Editing a minibinder against the enterocin A immunity protein

The target is the enterocin A immunity protein of Enterococcaceae, which protects the bacterium from its own antimicrobial peptide. The site spans helices and loops, mixing aromatic side chains with acidic and basic ones.

Target sequence: MKDIKILKTQYQILLDNLIHYGDKSNIPQIQTIKYILNLLDSNPDMTQIKTMNESLYPPRGGLGEFYVWDDDYDKRIDLNEPIDKAKSITWEILMKD

The starting binder, of 63 residues: MSEEERVRRMLRWVRQQFRLYLRRNGLGDRLSREEKRRVFEEIAARLLLPGEAERILEAERRR

Predicted complex (target, then binder):
């Protein structure tokens, strides 16, 4: 269980940023993350969540190409740092085994 | 923050995204050096303004 709490926190960060900054192409990732968060709250199935996490990173588009833009690169890096951490932490928890 | 520090942060950011891209797609040992360079440049162009990307690529070439 500590992993479930960490996953919930990190997926919520991703969801908030996708809703705030994303576009129509990110709707599938938003829907998938909402479903993952629901599973984490109710009946966590780590195998199912792992499969859904993989679907967030298609070869083109998806979370792999999702970044927040700002013309000020200091702000741009700072805005993306929690997003990049959330991508990495969720991947490490789910895909390491 | 100094310009040198900004370039280092940007380079670290691009390198991190590049490594994650290769890892998530299982490409680390499947791409040639030239293909890796093109992927790196593509990621830099996605994350940075053209002038910023030029500074990063110059720094990468200098080693």
């Amino acid at each position: 269980m500590k992993d479930i709490k960490i996953l919930k926190t990190q997926y919520q960060i991703l969801l908030d940023n996708l809703i705030h900054y994303g576009d129509k192409s990110n709707i599938p990732q938003i829907q998938t993350i909402k479903y993952i968060l629901n599973l984490l709250d109710s009946n966590p199935d780590m195998t199912q969540i792992k499969t859904m996490n993989e679907s967030l990173y298609p070869p083109r588009g998806g979370l792999g190409e999702f970044y927040v833009w700002d013309d000020d690169y200091d702000k741009r890096i700072d805005l993306n740092e929690p997003i990049d951490k959330a991508k990495s932490i969720t991947w490490e928890i789910l895909m390491k085994d | 923050m100094s310009e040198e520090e900004r370039v280092r942060r940007m380079l670290r950011w691009v390198r991190q995204q590049f490594r994650l891209y290769l890892r998530r797609n299982g490409l680390g040992d499947r791409l040639s050096r030239e293909e890796k360079r093109r992927v790196f440049e593509e990621i830099a162009a996605r994350l940075l303004l053209p002038g910023e990307a030029e500074r990063i690529l110059e720094a990468e070439r200098r080693r």

Every structure here is computed, and every verdict on binding is a prediction from a modelled interface, not a measurement. Each trial edits the parent sequence, meaning the best design so far, and is compared with it.

Trial 1. Problem: Are the binder edits Q17->L and L48->M predicted to reduce binding? Solution: Yes, they are. Q17, in the first helix, hydrogen-bonds to target Y67 and D84, while loop residue L48 only grazes the target. The variant has no reliable pose. Leucine cannot make those hydrogen bonds, a plausible cause, though the edits are not separated.

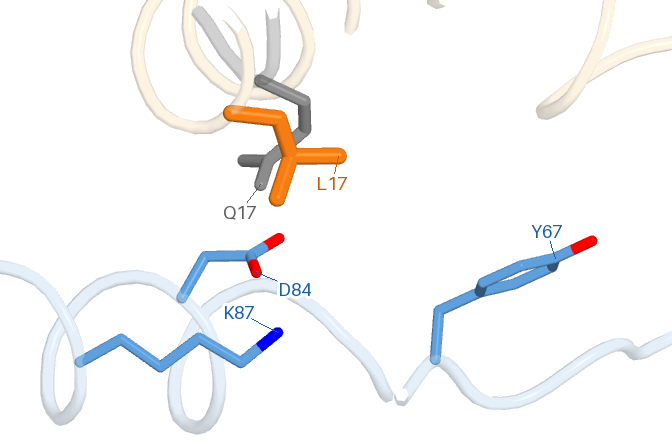
Q17->L near target Y67, D84 and K87, with the old side chain gray, the new one orange and target residues blue. These views use one predicted model apiece and draw its polar contacts as dashes; a bond that most other predictions lack is treated as absent in the text.

Trial 2. Problem: What would you expect Q17->K to do to binding strength, if anything? Solution: Probably weaken it. Lysine could in principle pair with target D84, yet no convincing complex forms. A neutral amide seems to suit this spot better than a longer, charged side chain, perhaps because target K87 is nearby.

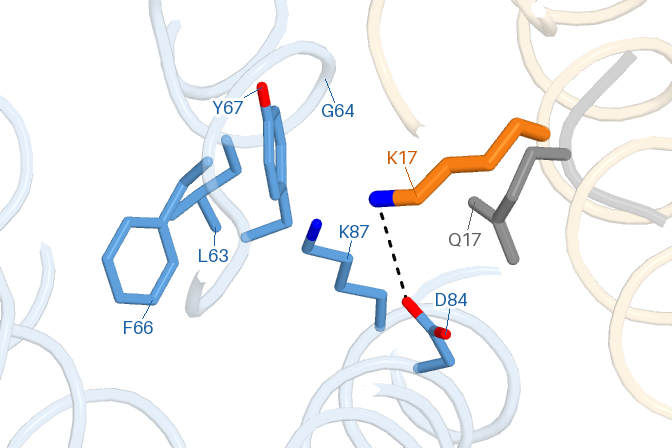
Q17->K with target F66, Y67, D84 and K87.

Trial 3. Problem: E52->P would impair recognition of the target. True? Solution: True, recognition is predicted to suffer. Binder E52, in the third helix, forms a salt bridge with target R76. Proline removes the charge and may disturb the helix, and the variant cannot be placed with confidence.

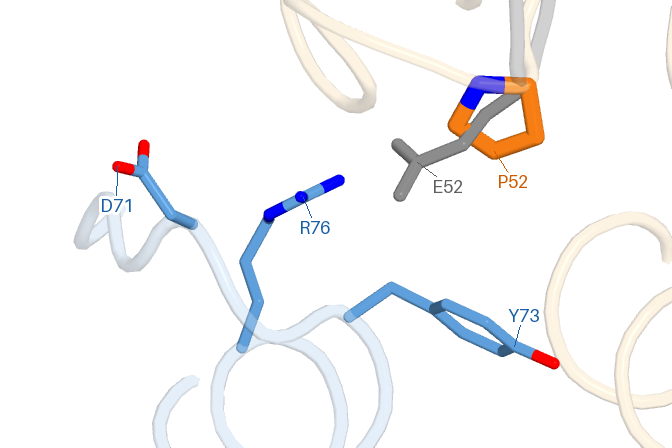
E52->P, laid onto the parent's pose, with target D71, Y73 and R76.

Trial 4. Problem: Do R23->V and L48->Q leave binding unchanged? Solution: No, predicted binding goes down. Valine cannot keep the salt bridge from binder R23 to target E92, and glutamine makes a hydrophobic loop position polar. With the pose uncertain, either edit could be responsible.

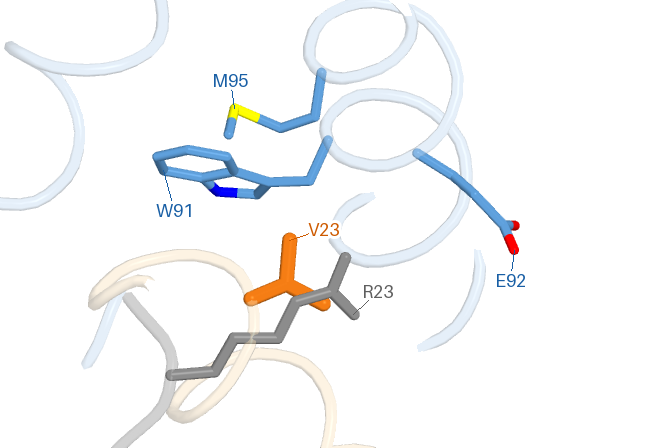
R23->V with target W91, E92 and M95.

Trial 5. Problem: Gain, loss or no change from R24->I with E52->Y? Solution: A predicted loss. Binder R24 lies against target Y57 and W91, and the variant yields no trustworthy arrangement. Giving up the E52 salt bridge to target R76 again may be enough, so this says little about isoleucine.

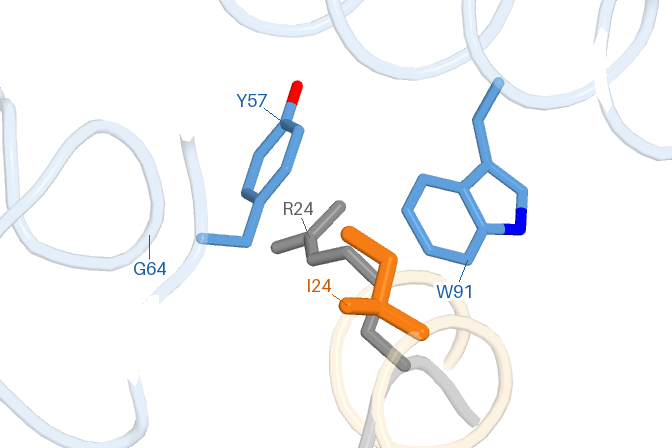
R24->I with target Y57, G64 and W91.

Trial 6. Problem: Comment on whether R9->D with Q17->M favours or disfavours binding. Solution: The pair is predicted to disfavour it. R9, in the first helix, rests on target I77 and pairs with D78, which aspartate would be expected to repel. Methionine also removes the amide at binder position 17. No dependable pose remains to tell these effects apart.

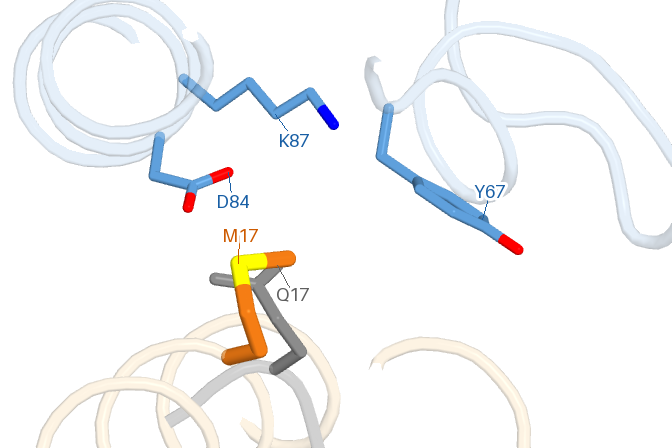
Q17->M with target Y67, D84 and K87.

Trial 7. Problem: Do R6->K and Q17->M reduce binding? Solution: Yes, in the prediction. Binder R6 leans on target Y73 and forms a salt bridge with D74. The variant's placement is unresolved, but since lysine keeps the charge, suspicion falls more on the lost Q17 hydrogen bonds.

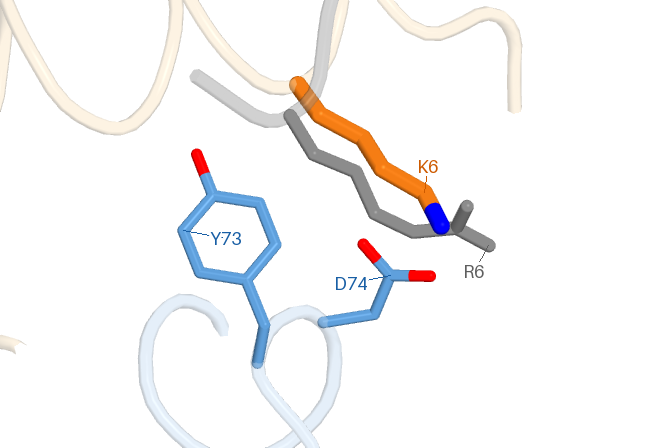
R6->K with target Y73 and D74.

Trial 8. Problem: What would you expect Q17->N with R46->K to do to binding? Solution: Probably nothing much. Binder N17 keeps the hydrogen bond to target D84 but loses Y67. In the second helix, K46 keeps the salt bridge to target E65, sheds arginine's packing on E65 and Y67, and avoids its closeness to the positive R60. The bridge from binder R23 to target E92 also goes. Keeping an amide and a positive charge appears sufficient to hold level, and the starting design remains the parent sequence.

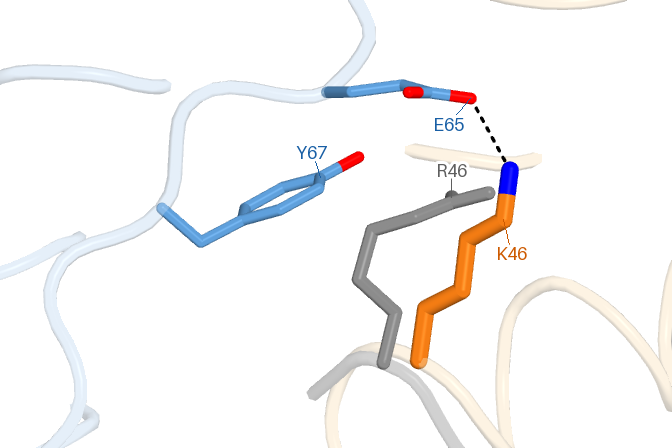
R46->K with target E65 and Y67.

Trial 9. Problem: R9->L with L49->G would impair recognition. True? Solution: True, as modelled. Leucine cannot pair with target D78 as R9 does, and glycine strips away the loop side chain that rests on target W69. Either loss could explain why no firm pose emerges.

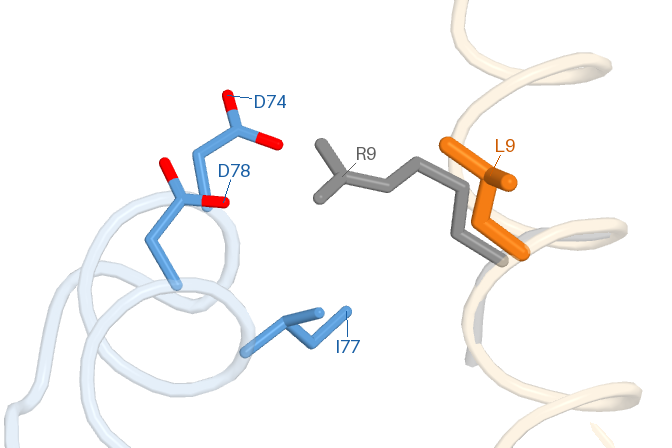
R9->L, laid onto the parent's pose, with target D74, I77 and D78.

Trial 10. Problem: Do M1->N and E52->L leave binding unchanged? Solution: No, computed binding falls. Binder M1 only brushes target D74, whereas E52 pairs with R76. The complex is poorly defined, as with proline and tyrosine at position 52, which points to the missing carboxylate.

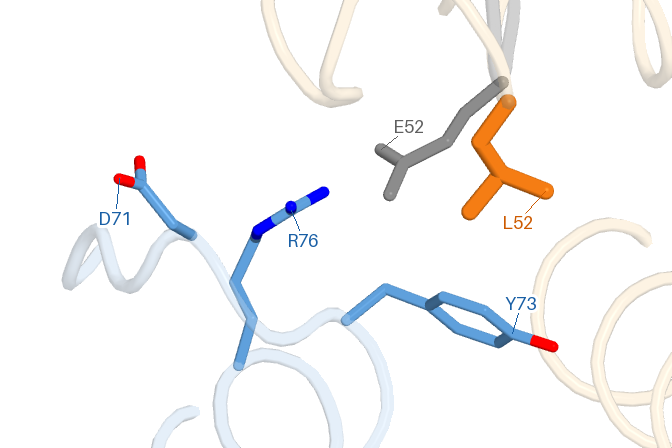
E52->L, laid onto the parent's pose, with target D71, Y73 and R76.

Trial 11. Problem: Gain, loss or no change from E3->Y with R46->K? Solution: A predicted loss, with no credible pose. Binder E3 has no lasting contact with the target, and K46 is tolerated alongside N17 in trial 8. The contacts do not explain this result.

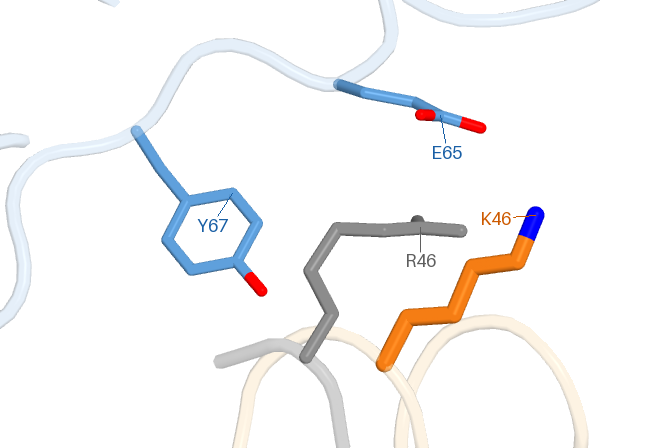
R46->K with target E65 and Y67.

Trial 12. Problem: Comment on whether Q17->I with L48->F favours or disfavours binding. Solution: The prediction is that it disfavours binding. The variant finds no settled position. Phenylalanine adds bulk to the binder's loop, but the recurring feature is a side chain at position 17 that cannot hydrogen-bond to target D84.

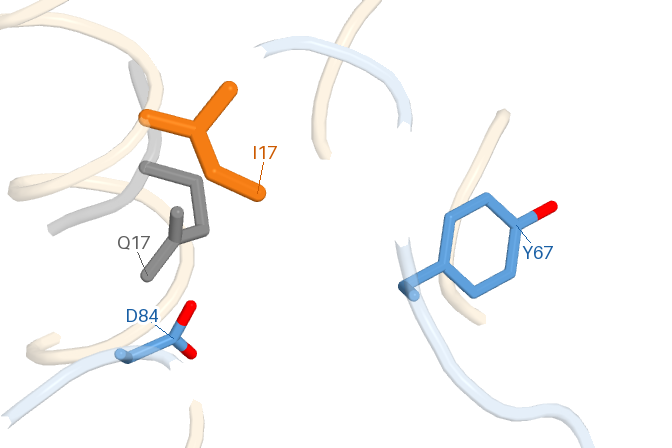
Q17->I with target Y67 and D84.

Trial 13. Problem: Do R24->T and L49->K reduce binding? Solution: No, they are predicted to increase it. Binder T24 still sits against target Y57 and W91. K49 keeps leucine's contact with target W69, reaches D71 and hydrogen-bonds to its backbone, despite approaching the positive R76. Elsewhere, binder R46 gains a backbone hydrogen bond with target Y67 and stops packing on E65, while binder Q17 loses its Y67 contacts. Lysine's long chain and polar tip may suit this aromatic and acidic patch, though neither edit is tested alone. Both enter the parent sequence.

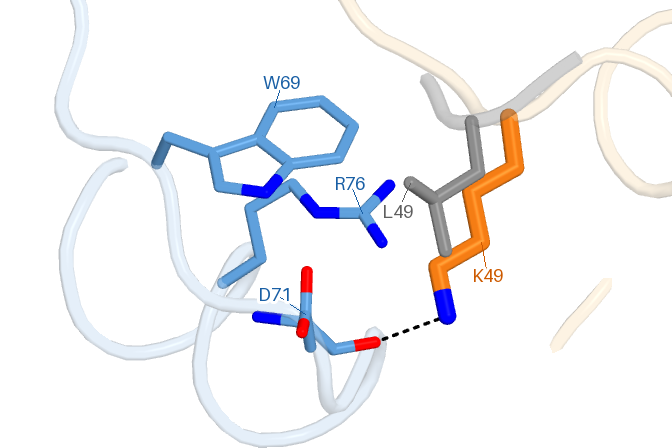
L49->K with target W69, D71 and R76.

Trial 14. Problem: What would you expect R6->H with W13->H to do to binding? Solution: Probably weaken it. Binder W13 spreads across target R76, I77 and N80 and hydrogen-bonds to D84. Histidine offers a smaller ring there, and little charge at position 6 for target D74. The resulting pose is too doubtful to assign blame.

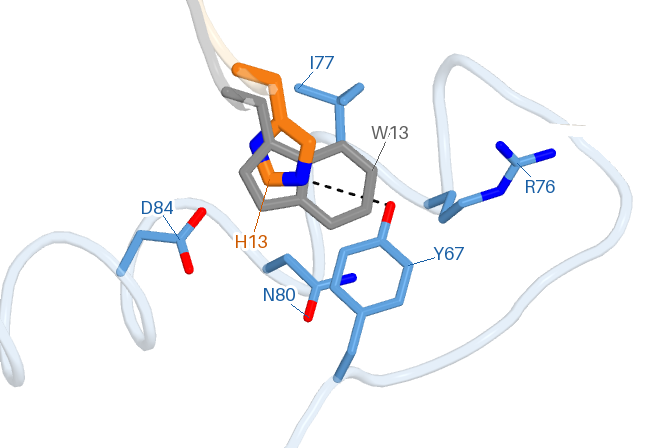
W13->H with target Y67, R76, I77, N80 and D84.

Trial 15. Problem: L20->F would impair recognition. True? Solution: Not true; predicted recognition improves greatly. L20, in the first helix, touches target Y57 and K87. Phenylalanine keeps both and adds W91, suggesting that a broad ring fills this aromatic hollow better. Binder R46 meanwhile regains its packing on target E65 and loses the backbone hydrogen bond with Y67. This single edit earns the credit and is carried forward.

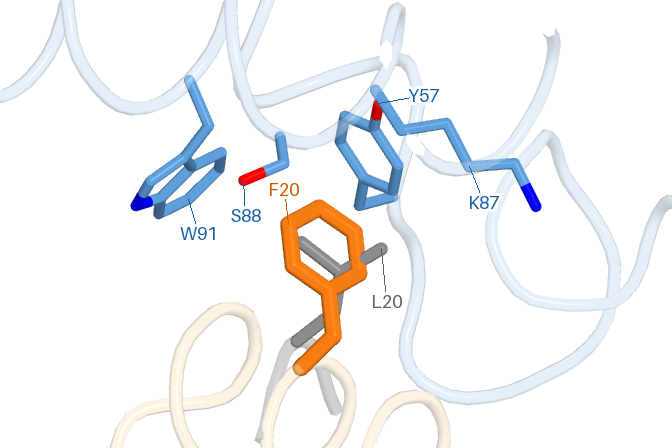
L20->F with target Y57, K87, S88 and W91.

Trial 16. Problem: Do R6->K and N25->Q leave binding unchanged? Solution: No, predicted binding goes up. Binder K6 stays on target Y73 but loses D74, salt bridge included. N25 only skims the target's loop at Y57 to P59, whereas the longer Q25 hydrogen-bonds to the Y57 backbone. That reach may account for the gain, although the edits come together. Both are kept.

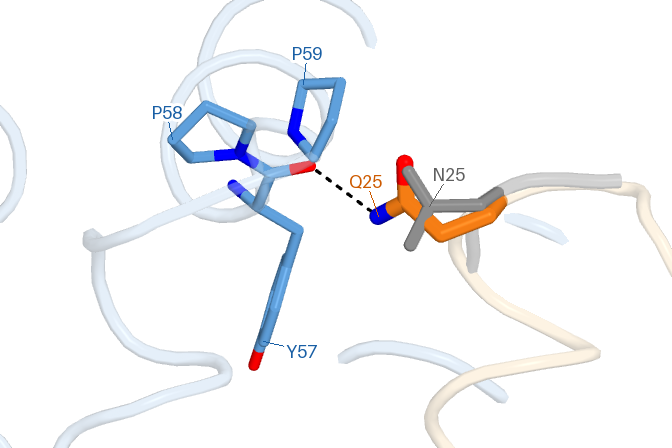
N25->Q with target Y57, P58 and P59.

Trial 17. Problem: Gain, loss or no change from R38->E? Solution: Essentially no predicted change. This position in the binder's second helix has no persistent target contact before or after, which probably makes the charge reversal harmless. The edit is not kept.

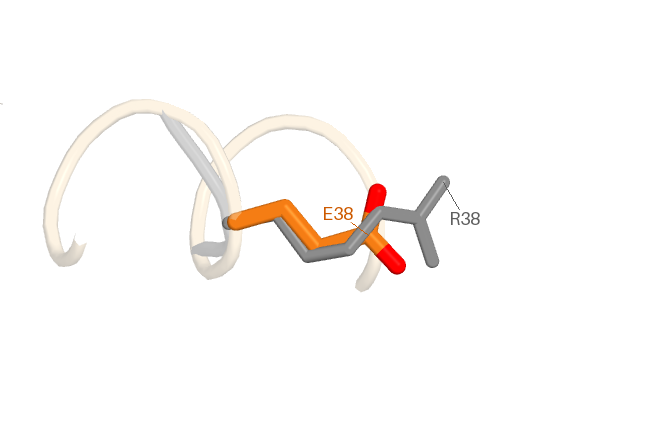
R38->E, with no target residue close enough to draw.

Trial 18. Problem: Comment on whether M1->K with M10->L favours or disfavours binding. Solution: The pair is predicted to favour it. Binder L10 lies against target Y73 just as methionine does, and position 1 remains marginal. Leucine may steady the first helix, but the contacts offer no clear explanation. Both edits join the parent sequence.

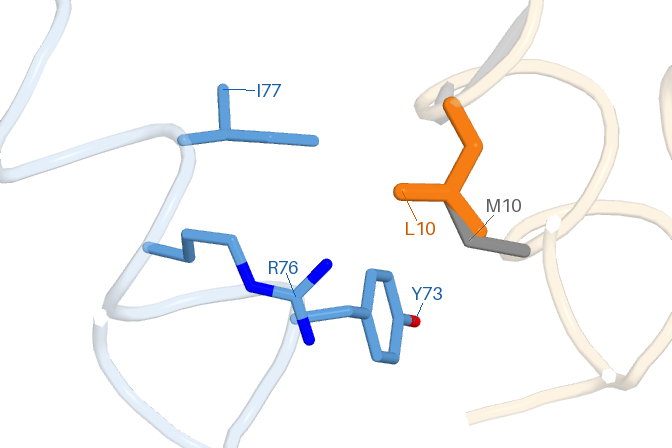
M10->L with target Y73, R76 and I77.

Trial 19. Problem: Do F20->V and L47->F reduce binding? Solution: Yes, predicted binding drops. Binder F20 contacts target Y57, K87, S88 and W91, and the small valine holds none of them steadily. F47, in the second helix, preserves leucine's packing on target Y67 and its backbone hydrogen bond with R76. Binder K49 no longer crowds R76, but this does not rescue the variant. The emptied hollow is the likely cause, in line with trial 15, and neither edit is kept.

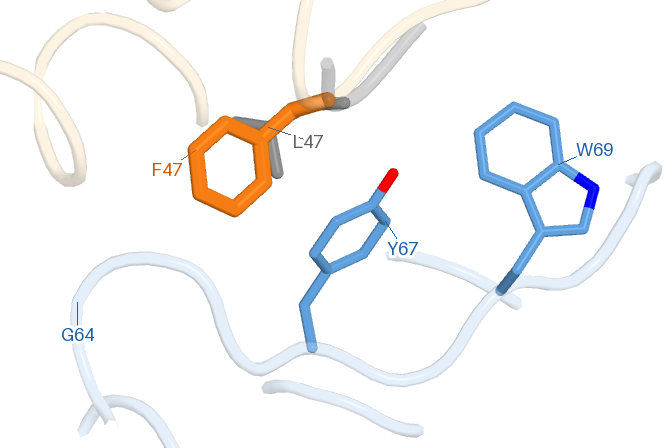
L47->F with target G64, Y67 and W69.

The best design comes from trial 18 and carries M1->K, R6->K, M10->L, L20->F, R24->T, N25->Q and L49->K. Its modelled interface is confident, and it is predicted to bind far better than the starting design.

Final sequence: KSEEEKVRRLLRWVRQQFRFYLRTQGLGDRLSREEKRRVFEEIAARLLKPGEAERILEAERRR

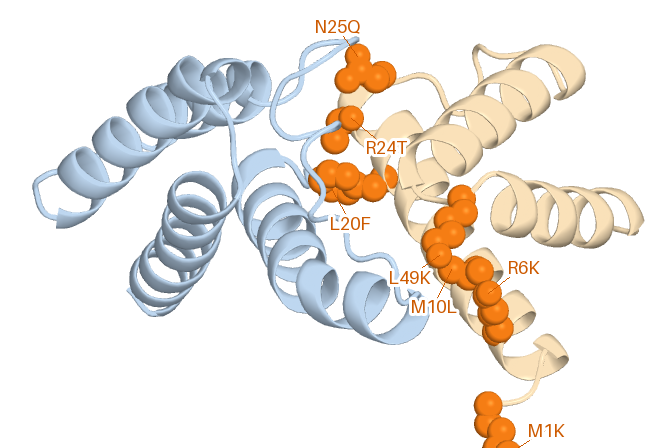
The final complex, with the target pale blue, the binder pale orange and side chains that differ from the start as orange spheres.

What does this target want from a binder? The predictions most clearly favour an aromatic ring at binder position 20, among target Y57, K87, S88 and W91. Along the same helix, they favour an amide at 17 facing D84, tryptophan at 13 across R76, I77 and N80, and arginine at 9 beside the acidic D74 and D78, though 9 and 13 are only edited in pairs. Threonine at 24 and glutamine at 25 meet target Y57, while lysine at 6 and leucine at 10 cover Y73.

Beyond that helix, the favoured design offers a positive charge at binder position 46 for target E65, a hydrophobic side chain at 47 for Y67, lysine at 49 for W69 and D71, and glutamate at 52 for R76. Binder E42 also pairs with target R60. The predictions argue against a small side chain at 20, a hydrophobic residue or lysine at 17, and removing the charge at 9 or 52.